Mutating a minibinder against a reactive intermediate/imine deaminase

The binder covers an exposed beta strand on its target, a reactive intermediate/imine deaminase from Terriglobales, along with parts of a neighboring strand and a helix. This surface offers backbone groups for hydrogen bonding, small nonpolar side chains and a cluster of positive charges.

Target sequence: MTVGESKGLPFSDGMLVGNTLYIAGQEGTDTNNKLLAGGIGPETQQALENIQNVVKAAGFELKDVVAVTVYLADIHEFGDMNKVYRSVMPDPKPARATVQVAALVNNARIEISAIAVKGK

Starting binder sequence: MEEYTITIERDEAGNLNVTAKGKDFVVPVTIPDPNATVEVLGVIVERDEDGNVLFVDLLLRAS

Backbone model:
Amino acid sequence: MTVGESKGLPFSDGMLVGNTLYIAGQEGTDTNNKLLAGGIGPETQQALENIQNVVKAAGFELKDVVAVTVYLADIHEFGDMNKVYRSVMPDPKPARATVQVAALVNNARIEISAIAVKGK
Amino acid sequence: MEEYTITIERDEAGNLNVTAKGKDFVVPVTIPDPNATVEVLGVIVERDEDGNVLFVDLLLRAS
């Protein structure tokens, strides 16, 4: 089912242009925009669920994600983040960049953006 | 050992565009901060038994 027009979605968290979905950075926040407790593990799980929700709302599937950027407040948490990421993301896994940044909004441990592409 | 080229360019909008390009993978990332600089920490590539890319990750530190 197609949601929205080719250049925008009804949700602020994504933009559909043709067959390409651009997913804005998602943090590990619940439906009340509150960051989950417990650090990198729970935050990663929730951020990926938030991405999946945007993907589903646009009529895409998680397997359509082709590129992911992970922003970490502390690169030393890469291993713990990656454990959760591998448990959620399907094969074939998208290309990924992992960037340590000075700070994230809400003092989050992680923020994840993505690009999904549907076949022709 | 994986061979790749790193390209780092700042565009007219002020974005820092970083690309890791190997023989059979390309990983682009955009850092939308006109004042950021980056350090490339490495590139992780996982391959199957036939040499096909299963996963690639470009690791950066932005400051």

All structures and changes in binding described here are computed predictions, and none is a measurement. The binder has 63 residues, so any higher number below belongs to the target.

In the starting model, the binder's fifth strand pairs with the exposed strand, its Val56, Leu58, Leu60 and Ala62 making backbone hydrogen bonds to target Arg96, Thr98 and Gln100. On one face of this shared sheet are target Ala95, Ala97 and Val99. On the other, binder Phe55 and Asp57 meet the side chain of target Arg96. Each variant is made from the best design so far and compared with it, beginning with the starting sequence.

With methionine in place of Leu60, predicted affinity is about the same. Both residues rest against target Val99 and make the same backbone bonds to Thr98 and Gln100, so either nonpolar side chain seems to serve in this setting. Leucine stays.

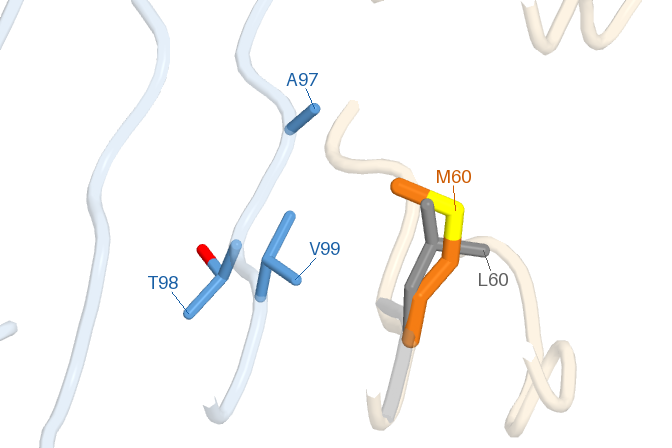
Methionine (orange) in place of binder Leu60 (gray), with target Ala97, Thr98 and Val99 in blue. Only one of the repeated predictions is pictured each time, with dashes for its possible hydrogen bonds; the discussion ignores those that don't recur across predictions.

A variant with methionine in place of Leu54 and glycine in place of Asp57 is predicted to bind worse. Leu54 only grazes target Lys93, whereas Asp57 forms a salt bridge with Arg96 and hydrogen bonds to Thr98. Glycine cannot supply those side-chain interactions and tends to destabilize strands. That makes it the likelier cause, although the mutations are not separated and the variant has no reliable bound model.

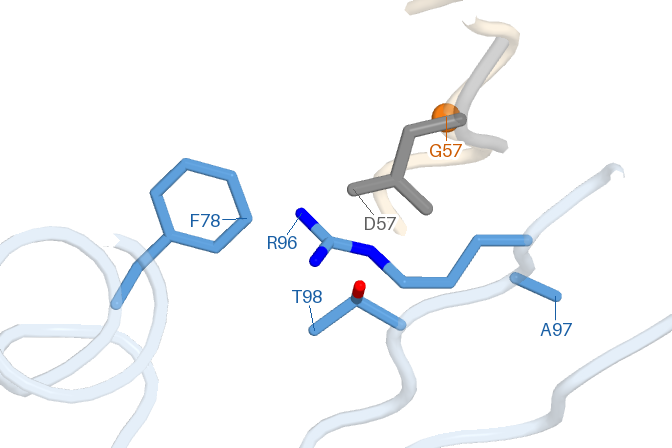
Glycine in place of Asp57, laid onto the earlier pose beside target Phe78, Arg96, Ala97 and Thr98.

Alanine in place of Gly42 leaves predicted affinity essentially unchanged. This position in the binder's fourth strand has no consistent contact with the target either way. Binder Leu59 picks up a contact with target Thr98, to no evident benefit, and the mutation is not kept.

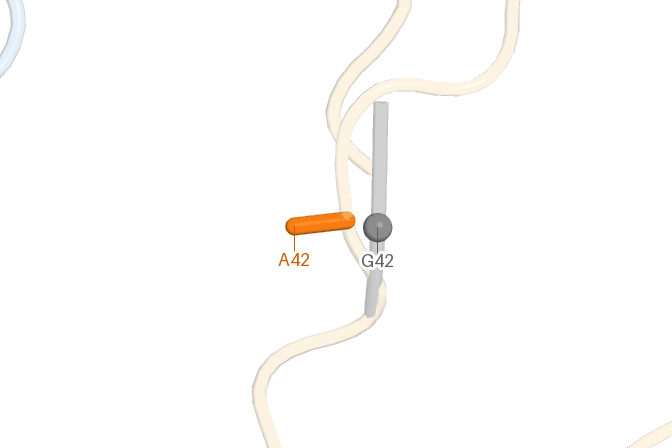
Alanine in place of Gly42, with no target residue near enough to draw.

Predicted affinity decreases with glutamine in place of Phe55 and arginine in place of Leu58. Phe55 lies against target Lys93 and Arg96, and Leu58 covers Ala97. The new contacts cannot be placed with confidence, but a long, positive arginine seems ill suited to a nonpolar spot on an already basic surface. Losing the aromatic ring may also contribute.

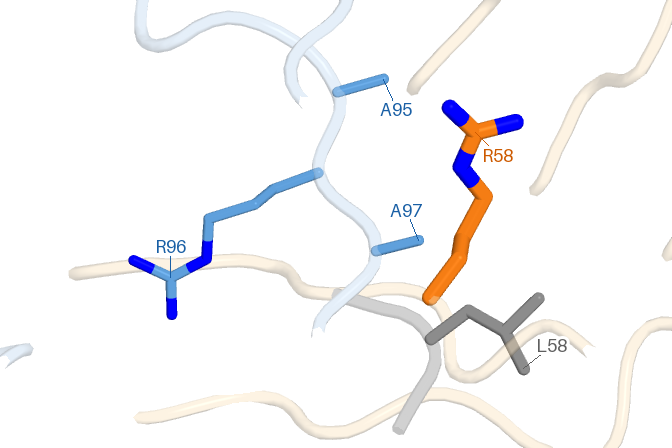
Arginine in place of Leu58, with target Ala95, Arg96 and Ala97.

Valine in place of Ala20, together with isoleucine in place of Val56, lowers predicted affinity. Ala20, in the second strand, makes no steady contact with the target, while Val56 sits against target Ala95. Each mutation adds bulk, which could disturb the binder's fold in the first case or crowd the interface in the second. No dependable pose is available to tell which.

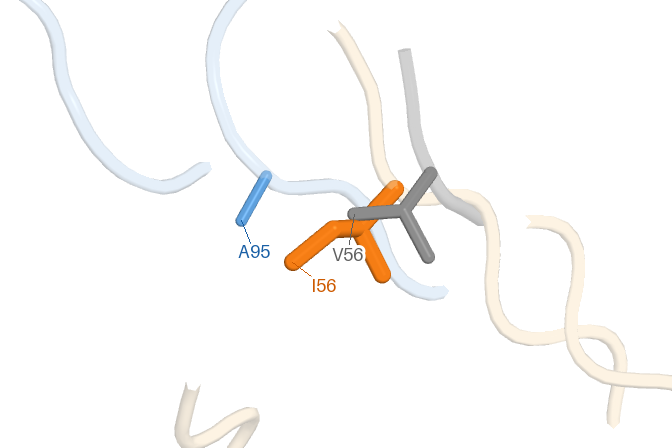
Isoleucine in place of Val56, next to target Ala95.

With serine in place of Val29, the design is predicted to bind far better. Val29, in the third strand, presses on target Ala97, whereas serine only brushes Ala97 and Thr69. The gains appear next door: binder Val27 now meets target Ala95 and Arg96, and Pro28 meets Ala67. Meanwhile, binder Ile44 and Arg61 lose touch with target Phe78 and Gln100, respectively. The smaller side chain probably lets the third strand settle against the target. This becomes the best design so far.

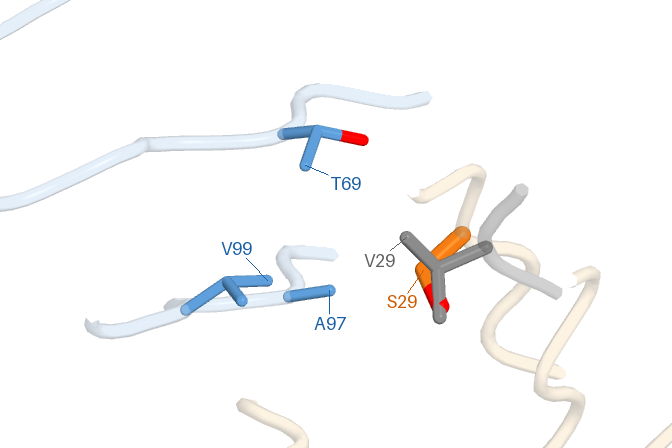
Serine in place of Val29, with target Thr69, Ala97 and Val99.

Aspartate in place of Val27 brings a large decrease in predicted affinity. The valine lies across target Ala95, Arg96 and Ala97, and no convincing bound arrangement emerges for its replacement. An acid near an arginine may look attractive, but stripping water from a charged group to set it against two alanines is likely to be costly.

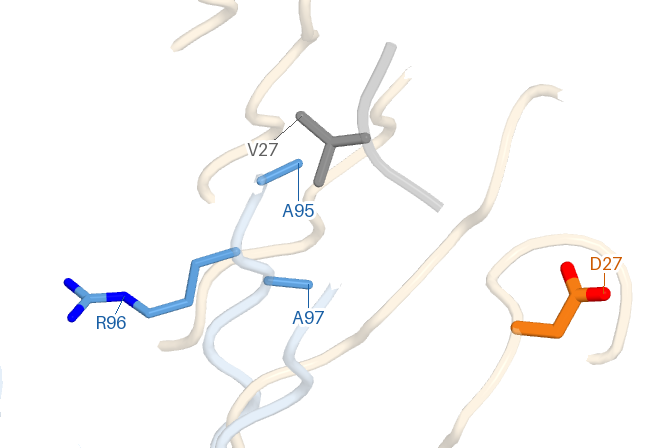
Aspartate in place of Val27, superimposed on the earlier pose with target Ala95, Arg96 and Ala97.

Glutamine in place of Asp57 gives a variant predicted to bind far worse. Glutamine hydrogen bonds to target Arg96 and Thr98 and adds contact with Phe78, but it is neutral and cannot keep the salt bridge to Arg96. In this design, the new contacts apparently fail to make up for removing a negative charge beside the basic patch.

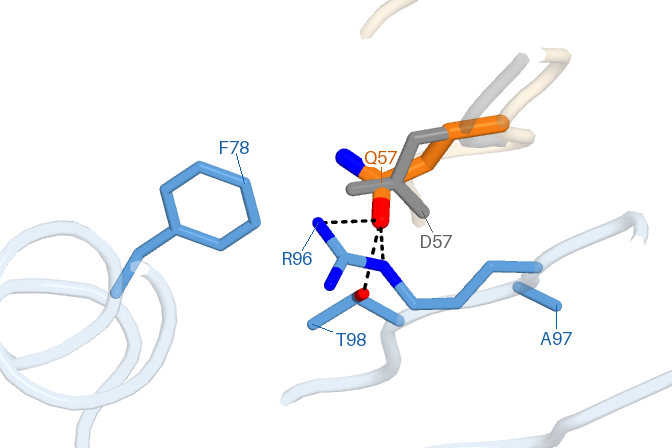
Glutamine in place of Asp57, among target Phe78, Arg96, Ala97 and Thr98.

With threonine in place of Ser29, predicted affinity decreases sharply. Threonine gains a hydrogen bond to target Thr69 and fuller contact with Ala97, yet binder Pro28 comes away from target Ala67, and Ile31 from Val99. Like valine, threonine branches at its beta carbon, and both may prop the strand away from the surface. Serine's advantage therefore looks more like a matter of size than of its hydroxyl.

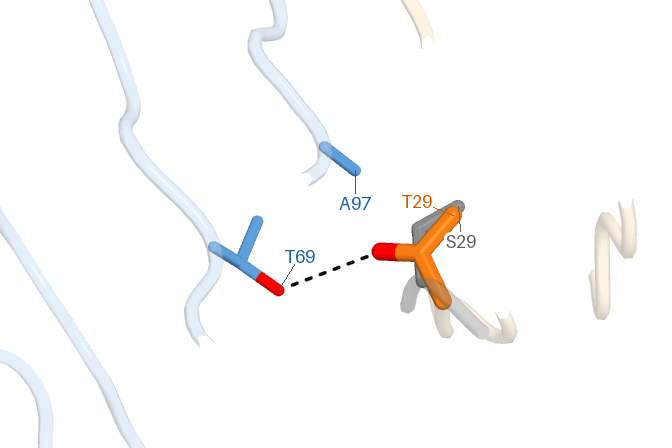
Threonine in place of Ser29, beside target Thr69 and Ala97.

Alanine in place of Leu54 makes little difference to predicted binding. Either side chain only skims target Lys93, which suggests that the leucine's bulk adds little to the interface. The design keeps Leu54.

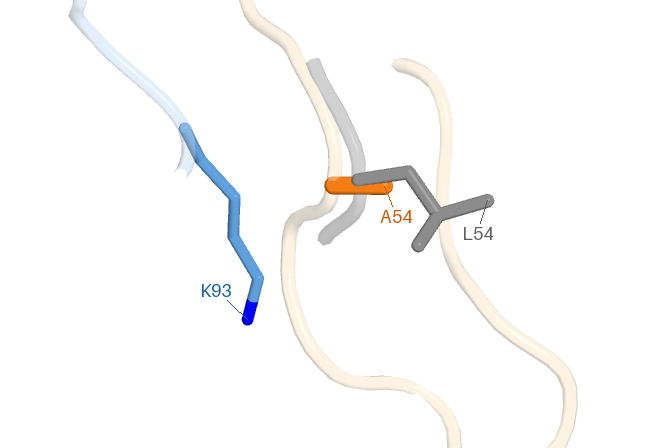
Alanine in place of Leu54, near target Lys93.

Methionine in place of Leu60, now in the design carrying Ser29, increases predicted affinity and is carried forward. Its contact with target Val99 and its backbone bonds match those of leucine, and binder Ile31 loses contact with Val99, so the contacts do not explain the gain. Since the same mutation is neutral alongside Val29, its value appears to depend on how the rest of the binder sits.

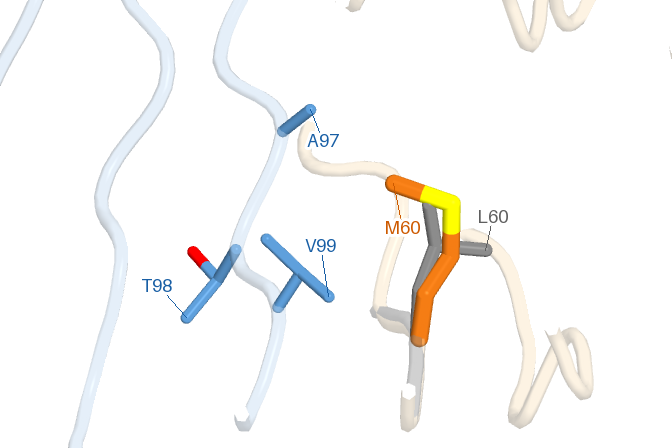
Methionine in place of Leu60, alongside target Ala97, Thr98 and Val99.

The variant with tyrosine in place of Phe55 is predicted to bind worse. Tyrosine stays against target Arg96 and hydrogen bonds to it, and binder Leu59 gains contact with target Thr98, but the ring no longer rests on Lys93. An added hydrogen bond, which must compete with water, may be worth less than the packing given up.

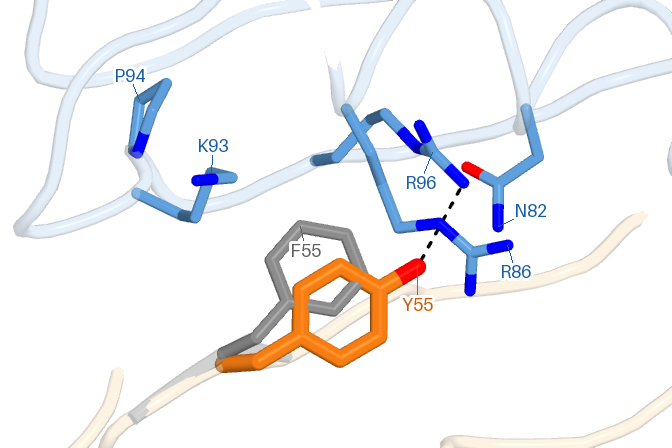
Tyrosine in place of Phe55, with target Asn82, Arg86, Lys93, Pro94 and Arg96.

Tryptophan in place of Leu54 plus glutamine in place of Leu58 greatly decreases predicted affinity. Tryptophan makes only glancing contact with target Arg86, Asp91 and Lys93. Glutamine keeps the backbone bonds but puts a polar amide over target Ala97. Although binder Asp57 gains a hydrogen bond to the Ala97 backbone, binder Val27, Pro28 and Pro32 lose their respective contacts with Arg96, Ala67 and Tyr71. As with arginine earlier, polarity at position 58 is a plausible cause, but neither variant isolates it.

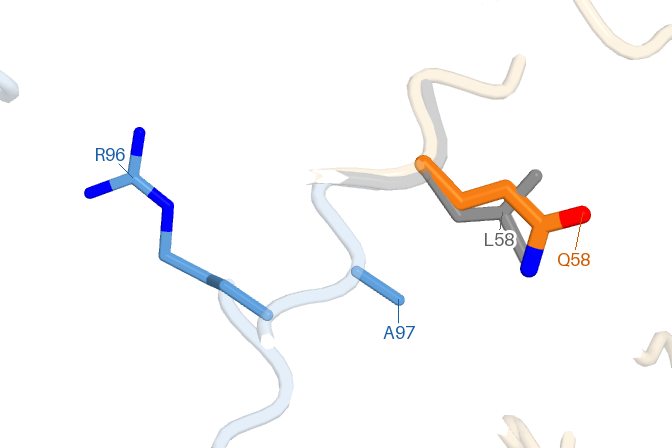
Glutamine in place of Leu58, with target Arg96 and Ala97.

With proline in place of Phe55 and leucine in place of Met60, the design is predicted to bind far worse, and its position on the target is uncertain. Leucine undoes the earlier gain beside target Val99. Proline removes the ring that lies on Lys93 and Arg96, and its constrained backbone may distort the strand just where pairing begins.

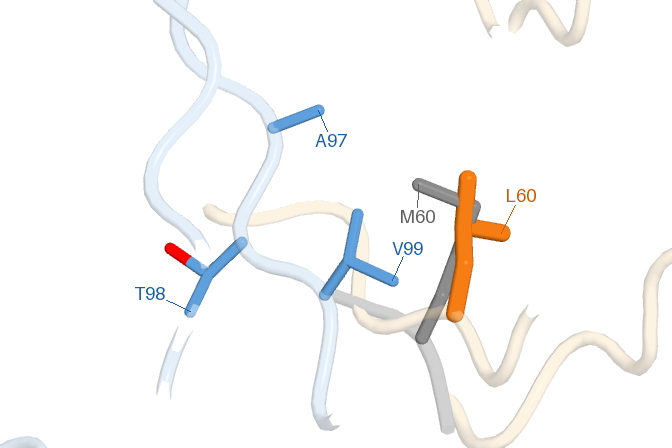
Leucine in place of Met60, with target Ala97, Thr98 and Val99.

Predicted affinity falls steeply with aspartate in place of Thr30. The threonine has a backbone hydrogen bond to target Tyr71, which another residue could in principle keep. Aspartate's poor fit to beta strands, or repulsion from nearby target Glu111, might be responsible, but without a trustworthy model of this complex both remain guesses.

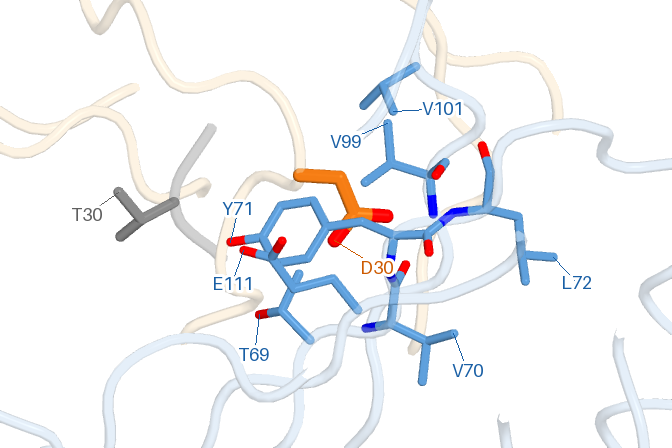
Aspartate in place of Thr30, laid onto the earlier pose with target residues including Thr69, Tyr71, Val99 and Glu111.

Tyrosine in place of Val56 causes a large drop in predicted affinity. Valine fits against target Ala95 while its backbone bonds to Arg96, and the tyrosine variant finds no well-defined placement. A large ring probably cannot fit where the strands meet, which would agree with the decrease for the earlier variant containing Ile56.

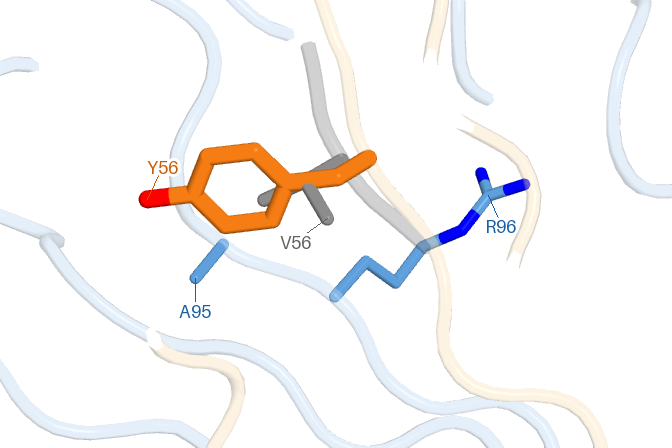
Tyrosine in place of Val56, beside target Ala95 and Arg96.

With glutamate in place of Phe55 and glutamine in place of Asp57, predicted affinity increases, and both mutations are kept. Glu55 forms a salt bridge with Arg86 on the target's helix and maintains contact with Lys93. Gln57 hydrogen bonds to Arg96, giving up the aspartate's salt bridge and its bonds to Thr98. Glutamine alone is strongly unfavorable in the earlier design, so Glu55 may compensate by supplying the negative charge from a new position. Glu55 is never tested alone, so the credit goes to the pair.

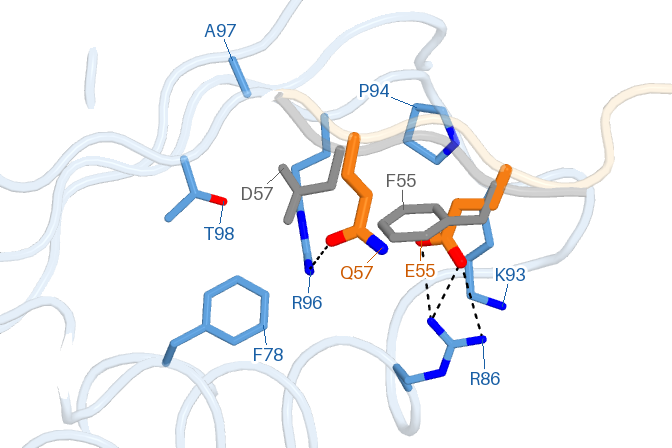
Glutamate in place of Phe55 and glutamine in place of Asp57, with target residues including Arg86, Lys93, Arg96 and Thr98.

That variant is the best overall. It differs from the start at Ser29, Glu55, Gln57 and Met60, is predicted to bind far better than the starting design, and has a confidently modelled interface.

Final binder sequence: MEEYTITIERDEAGNLNVTAKGKDFVVPSTIPDPNATVEVLGVIVERDEDGNVLEVQLLMRAS

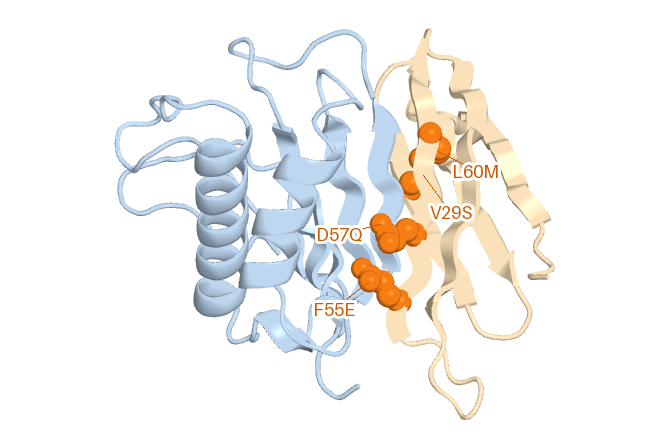
The final complex, with the target pale blue, the binder pale orange and the side chains that differ from the start as orange spheres.

Against this target, the predictions favor a binder strand whose positions 56, 58, 60 and 62 pair with the backbone of target Arg96, Thr98 and Gln100. Its nonpolar face does best with a compact valine at 56 over target Ala95, leucine at 58 over Ala97 and methionine at 60 over Val99. Binder Val27, Pro28, Thr30, Ile31 and Pro32 widen the interface, apparently helped by a small, unbranched serine at 29. Facing the target's basic patch, the favored designs keep an acid at 55 or 57, with Glu55 and Gln57 the best combination tried. Positions 42 and 54 tolerate alanine without gaining from it.

The predictions argue against beta branching at 29, aspartate at 27 or 30, tyrosine at 55 or 56, and removing the charge at 57 without replacing it nearby. Less directly, they also discourage polar residues at 58 and glycine or proline in the pairing strand.